Target, the group-specific protein from Bacillus: MYPTFQYFLKSYCTLSIQEEEITDVMTEFAEQEDQETIANLQHELVHMQKENSWEDGCLLAAKQGNRIWSLEETREHIETFLHVLQNKKA

Starting binder, a nanobody (numbered sequentially, not by an antibody scheme): EVQLVESGGGLVQPGGSLTLSCAASGFTGVFHRMAWYRQAPGKKRELVAGIFKSGTTSYADSVKGRFTISRDNAKNSVYLQMNSLRAEDTAVYYCAARSLDKREREATDYWGQGTLVTVSS

All structures and binding outcomes here are computed predictions, not measurements.

## Mutant 1

Arg105→Tyr/Asp109→Ala removes two charges from the binder's CDR3. The starting design has no reliably modelled pose, so neither old residue has known contacts. Relative to the start, the pair weakens the predicted association with the target. The mutant cannot be placed reliably either, leaving the loss unexplained. The start remains the working design.

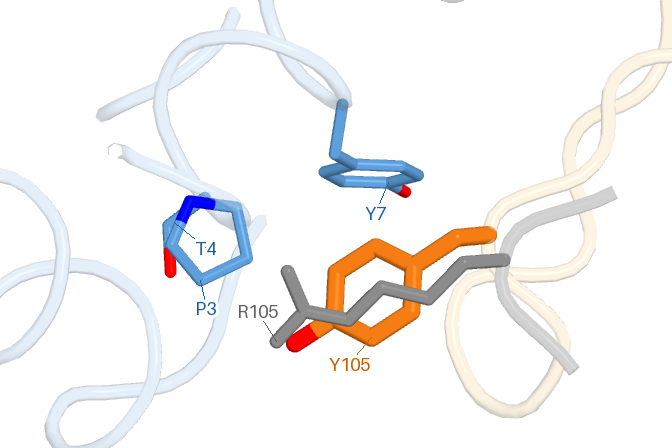
Arg105→Tyr, with the old side chain in gray, the new one in orange, and target Pro3, Thr4 and Tyr7 in blue. In every panel, a dashed line is a polar contact in that particular model; the text goes by what most predictions agree on, which may be fewer bonds.

## Mutant 2

Thr56→Tyr/Leu100→Trp puts large aromatics into CDR2 and CDR3, at positions with no established partners. The pair is a predicted loss for binding. The added bulk brings no dependable pose, and both swaps are dropped.

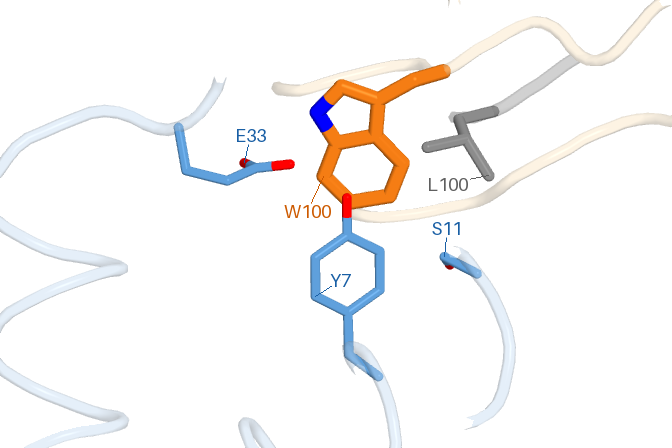
Leu100→Trp, with target Tyr7, Ser11 and Glu33.

## Mutant 3

Ser54→His/Ser58→Arg enlarges two CDR2 serines whose contacts are also unknown. With these swaps introduced, the computed verdict for binding is impairment. The pose is still too uncertain to suggest why, and the serines stay.

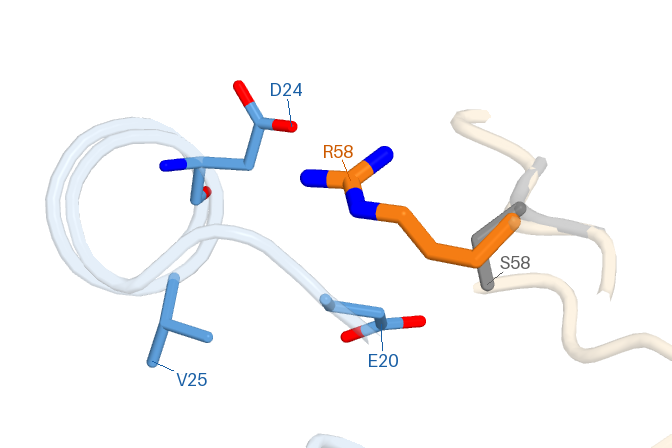
Ser58→Arg, with the old binder laid onto the new pose and target Glu20, Asp24 and Val25 drawn.

## Mutant 4

Arg33→Lys/Tyr59→Thr keeps a positive charge in CDR1 and removes a ring from CDR2, again with no contacts to go on. If these swaps were made, binding would be expected to stay about the same. No clear pose emerges, and the working design is unchanged.

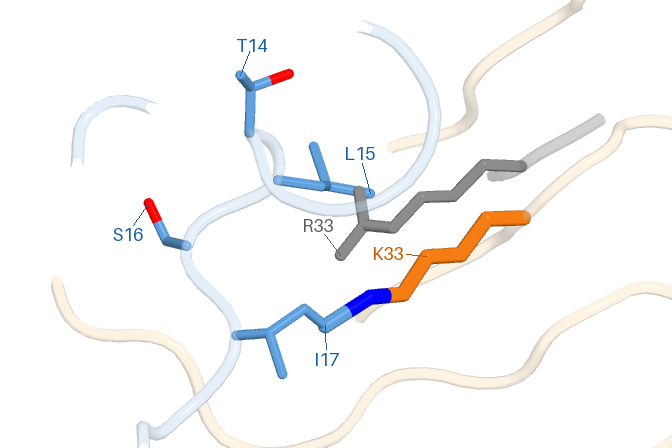
Arg33→Lys, with target Thr14, Leu15, Ser16 and Ile17.

## Mutant 5

Lys102→Arg/Arg105→Tyr changes two basic CDR3 residues, neither with an assignable partner. The mutant is predicted to bind more tightly than the working design, and takes its place.

There is now a credible pose. Arg102 lies against target Glu33, forms a salt bridge with it and hydrogen-bonds to target Tyr12. Tyr105 rests on target Pro3, Thr4, Tyr7 and Thr37, hydrogen-bonds to Thr4 and Asn40, and bonds through its backbone to Lys10. Arginine's broad guanidinium plausibly suits an acid with a polar neighbour, while tyrosine offers a ring and a hydroxyl to a partly polar helical surface. Tyr105 was also in mutant 1, however, so it does not ensure a gain.

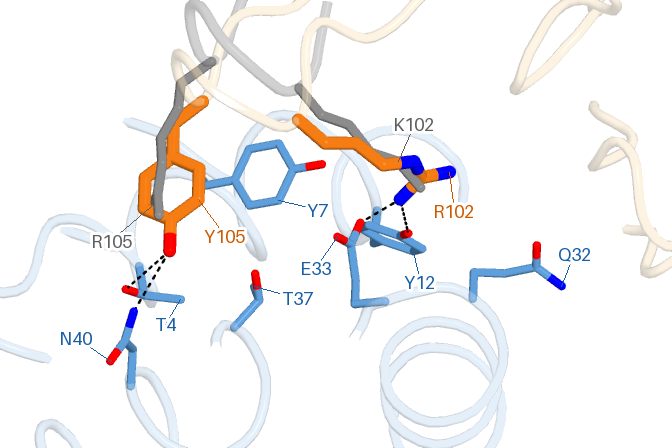
Lys102→Arg/Arg105→Tyr, with target Thr4, Tyr7, Tyr12, Glu33, Thr37 and Asn40.

## Mutant 6

His32→Asn/Phe52→Met replaces two rings. His32 in CDR1 lies against target Tyr12 and hydrogen-bonds to the backbone of Ser11, while Phe52 in CDR2 covers target Leu15 and Glu28. Relative to the working design, the pair weakens the modelled association.

The pose becomes uncertain again. Losing flat packing surfaces may be the cause, though the two effects cannot be separated. Neither swap is kept.

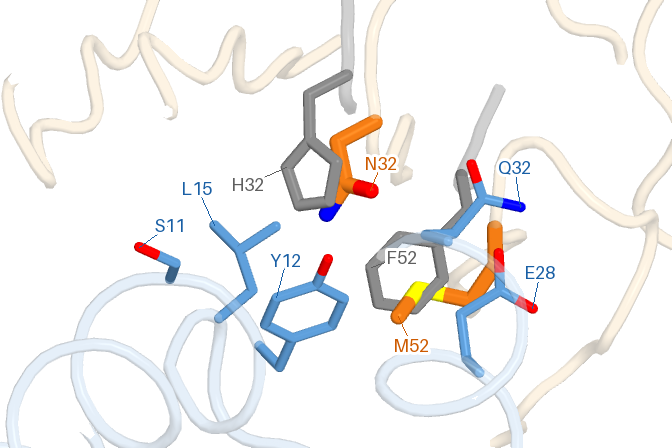
His32→Asn/Phe52→Met, with target Ser11, Tyr12, Leu15, Glu28 and Gln32.

## Mutant 7

Arg33→Gly/Ala107→Pro removes a CDR1 side chain that rests on target Leu15 and stiffens CDR3 where alanine only grazes target Ser11. The pair is a large predicted gain for binding, and both swaps join Arg102 and Tyr105 in the working design.

Gly33 hardly reaches Leu15, but Pro107 sits against target Lys10 and Ser11. Elsewhere, binder Ser58 gains packing against target Ser16 and a hydrogen bond to the Ile17 backbone, and binder Arg98 settles onto Ser11. Removing the long arginine may let the surfaces come closer, and proline may hold the loop in a suitable shape. Neither swap can be credited alone.

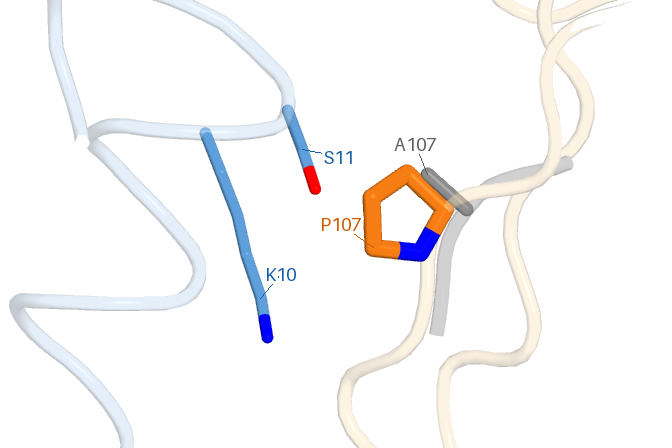
Ala107→Pro, with target Lys10 and Ser11.

## Mutant 8

Arg102→Asn/Tyr105→His shortens two CDR3 side chains. Arg102 engages target Tyr12 and Glu33, while Tyr105 covers target Pro3, Thr4, Tyr7 and Thr37 and bonds to Asn40. With this pair introduced, the predicted verdict is impairment.

Asn102 only brushes Tyr7 and Glu33. His105 keeps Tyr7 and Thr37, hydrogen-bonding to the latter. A new salt bridge from binder Lys64 to target Glu20 does not make up the difference. Losing the Glu33 charge pair is a likely cost, and the mutant is set aside.

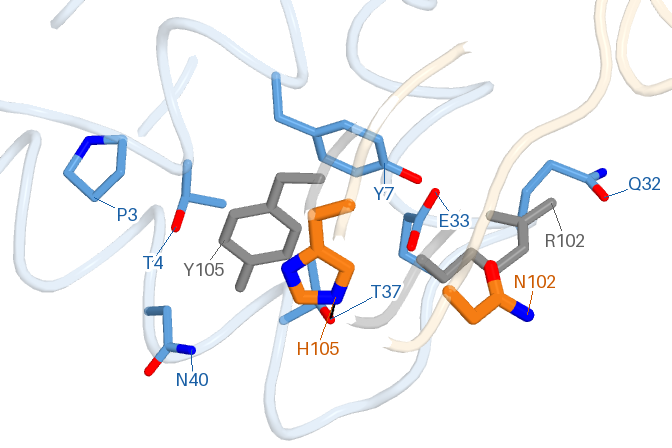
Arg102→Asn/Tyr105→His, with target Pro3, Thr4, Tyr7, Glu33, Thr37 and Asn40.

## Mutant 9

Ser58→Ala/Arg98→Tyr alters two hydrogen-bonding residues. Ser58 in CDR2 touches target Ser16 and bonds to Glu21 and the Ile17 backbone. Arg98 in CDR3 bonds to target Thr14 and the backbone of Lys10 and Ser11, and lies along Ser11 and Leu15. If these swaps were made, binding would be expected to suffer severely.

Ala58 keeps only Ser16, and Tyr98 only Leu15. Binder Tyr59 and Asp61 lose their bonds to target Gln18, and Pro107 leaves Ser11, although binder Leu47 gains Ser16 and the Tyr59 backbone bonds to Glu21. The likely problem is that neither replacement reproduces the old hydrogen bonds. Both are discarded.

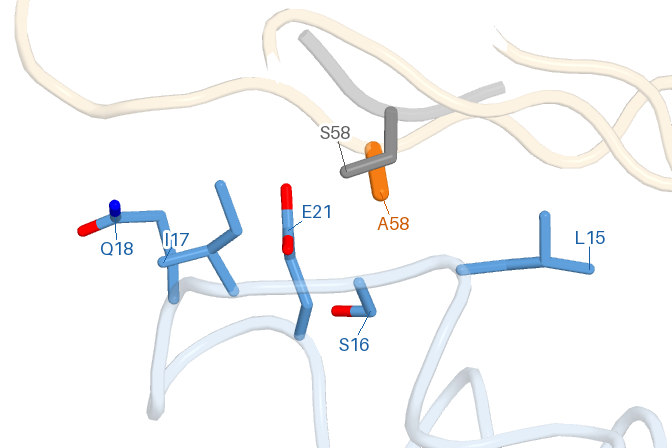
Ser58→Ala, with target Leu15, Ser16, Ile17, Gln18 and Glu21.

## Mutant 10

Gly33→Pro/Arg98→Tyr constrains the CDR1 position that skims target Leu15, and replaces the arginine bonded to target Lys10, Ser11 and Thr14. This mutant is predicted to bind far less tightly than the working design and is not kept.

It has no trustworthy pose from which to read contacts. Sharing Tyr98 with mutant 9 casts suspicion on that swap, but proline could also distort CDR1.

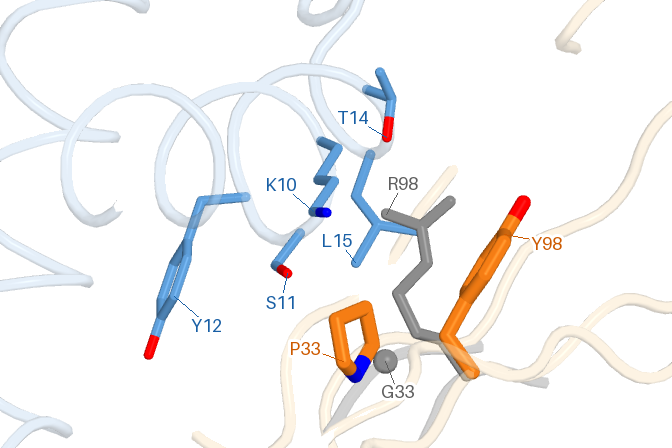
Gly33→Pro/Arg98→Tyr laid onto the earlier design's pose, with target Lys10, Ser11, Tyr12, Thr14 and Leu15.

## Mutant 11

Val30→Thr/Glu104→Gly changes a CDR1 and a CDR3 residue, neither in lasting contact with the target. Relative to the working design, the pair leaves the predicted association essentially unaltered. The new residues make no lasting contact either, which probably explains the tolerance. The working design stays.

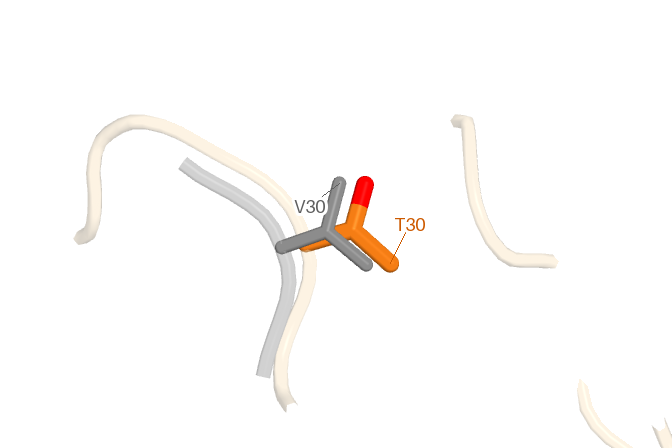
Val30→Thr, with no target residue near enough to draw.

## Mutant 12

Arg98→Trp/Pro107→Tyr puts aromatics into CDR3 in place of two residues that meet target Lys10 and Ser11, with Arg98 also reaching Thr14 and Leu15. The pair is a large loss for modelled binding and is dropped.

Trp98 retains only packing against Leu15, and Tyr107 only against Lys10. As in mutant 9, a ring at 98 finds the leucine but misses the hydrogen bonds. This suggests that arginine's ability to donate several bonds to the helix matters, although each aromatic came with a second swap.

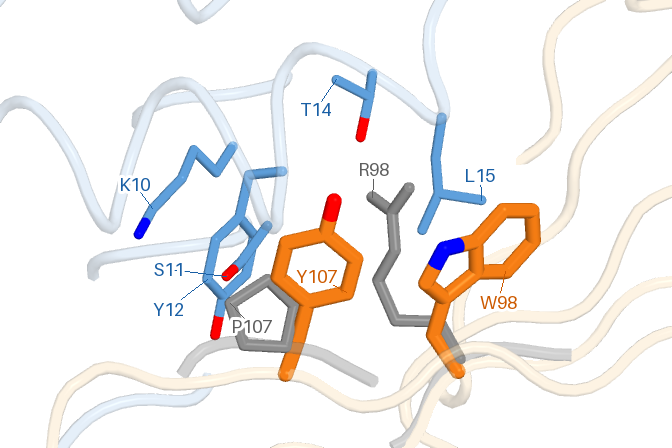
Arg98→Trp/Pro107→Tyr, with target Lys10, Ser11, Tyr12, Thr14 and Leu15.

## Mutant 13

Lys53→Gln/Tyr105→Leu changes a CDR2 lysine that just reaches target Gln32, and the tyrosine spanning target Pro3, Thr4, Tyr7, Thr37 and Asn40. With these swaps introduced, the computed verdict is no appreciable change, so the working design stands.

Gln53 is as marginal as the lysine. Leu105 contacts only Tyr7, and binder Arg102 loses its bond to target Tyr12. The contacts do not explain why this costs so little, though nonpolar cover for Tyr7 may be most of what position 105 needs to supply.

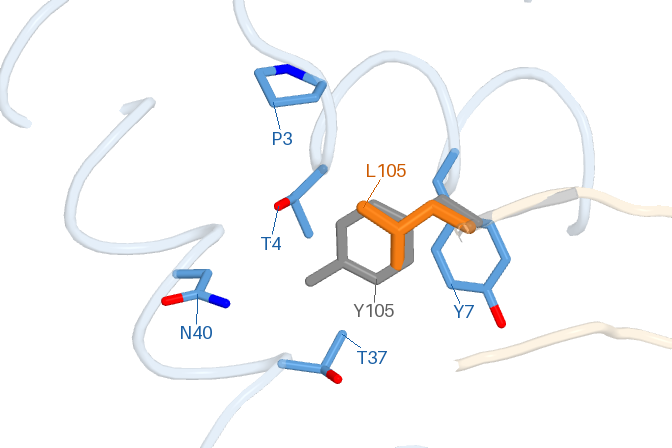
Tyr105→Leu, with target Pro3, Thr4, Tyr7, Thr37 and Asn40.

## Mutant 14

Tyr59→Trp/Arg102→Tyr enlarges a CDR2 residue whose backbone bonds to target Gln18, and replaces the arginine at target Tyr12 and Glu33. If this pair were made, binding would be expected to be badly compromised.

Trp59 preserves the backbone bond. Tyr102 makes only glancing contact with target Tyr7, Glu33 and Thr37, and binder Tyr105 loses Thr37 and Asn40. A neutral ring cannot form the salt bridge and may displace Tyr105, though a cost from Trp59 is not excluded. Neither swap carries forward.

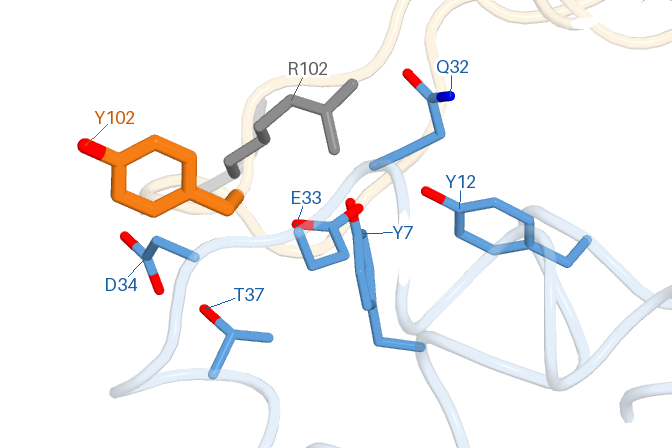
Arg102→Tyr, with target Tyr7, Tyr12, Gln32, Glu33, Asp34 and Thr37.

## Mutant 15

His32→Asn/Arg102→Lys replaces the histidine at target Ser11 and Tyr12 and the arginine at target Tyr12 and Glu33, keeping the latter's charge. The mutant is predicted to bind less tightly than the working design, which is retained.

Binder Asn32 hydrogen-bonds to target Gln32 instead. Lys102 merely skirts target Tyr7, Gln32, Glu33 and Asp34, with no salt bridge, and binder Tyr105 slips off target Thr37. Charge alone seems insufficient at 102, where arginine's reach and flat tip probably count too.

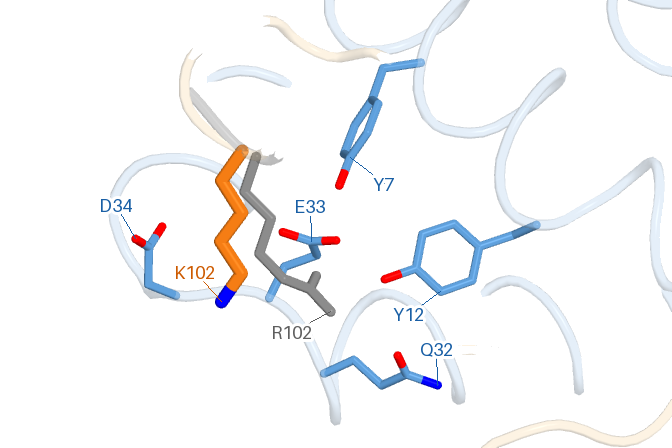
Arg102→Lys, with target Tyr7, Tyr12, Gln32, Glu33 and Asp34.

## Mutant 16

His32→Asn/Ser54→Gly replaces the same histidine at target Ser11 and Tyr12, and removes a CDR2 hydroxyl bonded to target Glu28. Relative to the working design, the pair leaves the computed association about the same, and it is not adopted.

Binder Asn32 bonds to target Gln32 through both side chain and backbone, while the backbones of Gly54 and Thr56 bond to Glu28. Binder Phe52 gains packing against target Val25, and Lys53 against Gln32, but Arg102 loses its Tyr12 bond. A closer CDR2 may offset the lost contacts. Alternatively, Asn32 may cost little, with its partner swaps causing the losses in mutants 6 and 15.

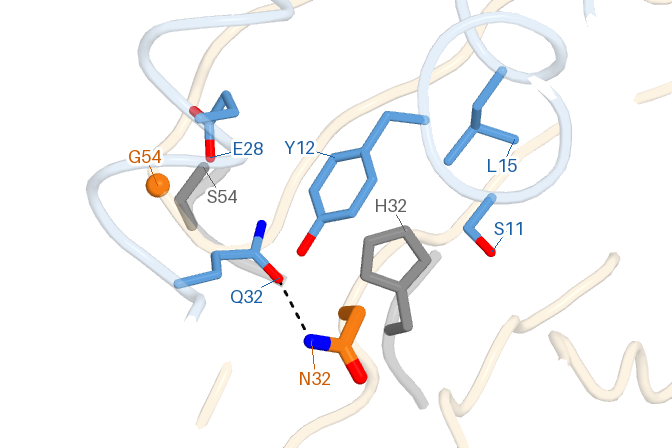
His32→Asn/Ser54→Gly, with target Ser11, Tyr12, Leu15, Glu28 and Gln32.

## What the predictions favor

The best design is mutant 7, carrying Arg33→Gly/Lys102→Arg/Arg105→Tyr/Ala107→Pro. It has a confidently modelled interface and is predicted to bind far better than the start.

Final sequence: EVQLVESGGGLVQPGGSLTLSCAASGFTGVFHGMAWYRQAPGKKRELVAGIFKSGTTSYADSVKGRFTISRDNAKNSVYLQMNSLRAEDTAVYYCAARSLDRREYEPTDYWGQGTLVTVSS

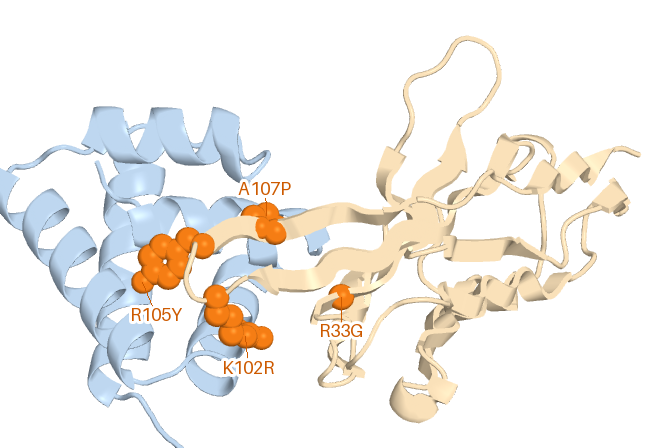
The whole final complex, with the target pale blue, the binder pale orange and the side chains that differ from the start as orange spheres.

The predictions favor a CDR3 that meets the target's helices with two arginines: Arg98 for target Thr14 and the Lys10 and Ser11 backbone, and Arg102 for target Glu33. The bond from Arg102 to target Tyr12 appears dispensable. Around them, Leu100 covers target Tyr7, Ser11 and Tyr12, and Glu106 pairs with target Lys10. Position 105 suits a side chain that covers Tyr7, with tyrosine reaching more of the surface and leucine tolerated. Gly33 and Pro107 are favored as a pair.

Beyond CDR3, the modelled interface uses nonpolar Leu47 and Phe52 around target Leu15, and His32 at target Ser11 and Tyr12. Small polar residues serve the target's acids, with Ser54 and Thr56 at Glu28 and Ser58 at Glu21. Asp61 and the Tyr59 backbone hold the target loop at Gln18. Binder positions 30, 53 and 104 look permissive, and Asn32 is tolerated alongside Gly54.

Since every swap was tested with a partner, preferences at single positions remain inferences. Within that limit, the predictions argue against aromatics at 98, against asparagine, tyrosine or even lysine at 102, and against trading these polar anchors for bulk.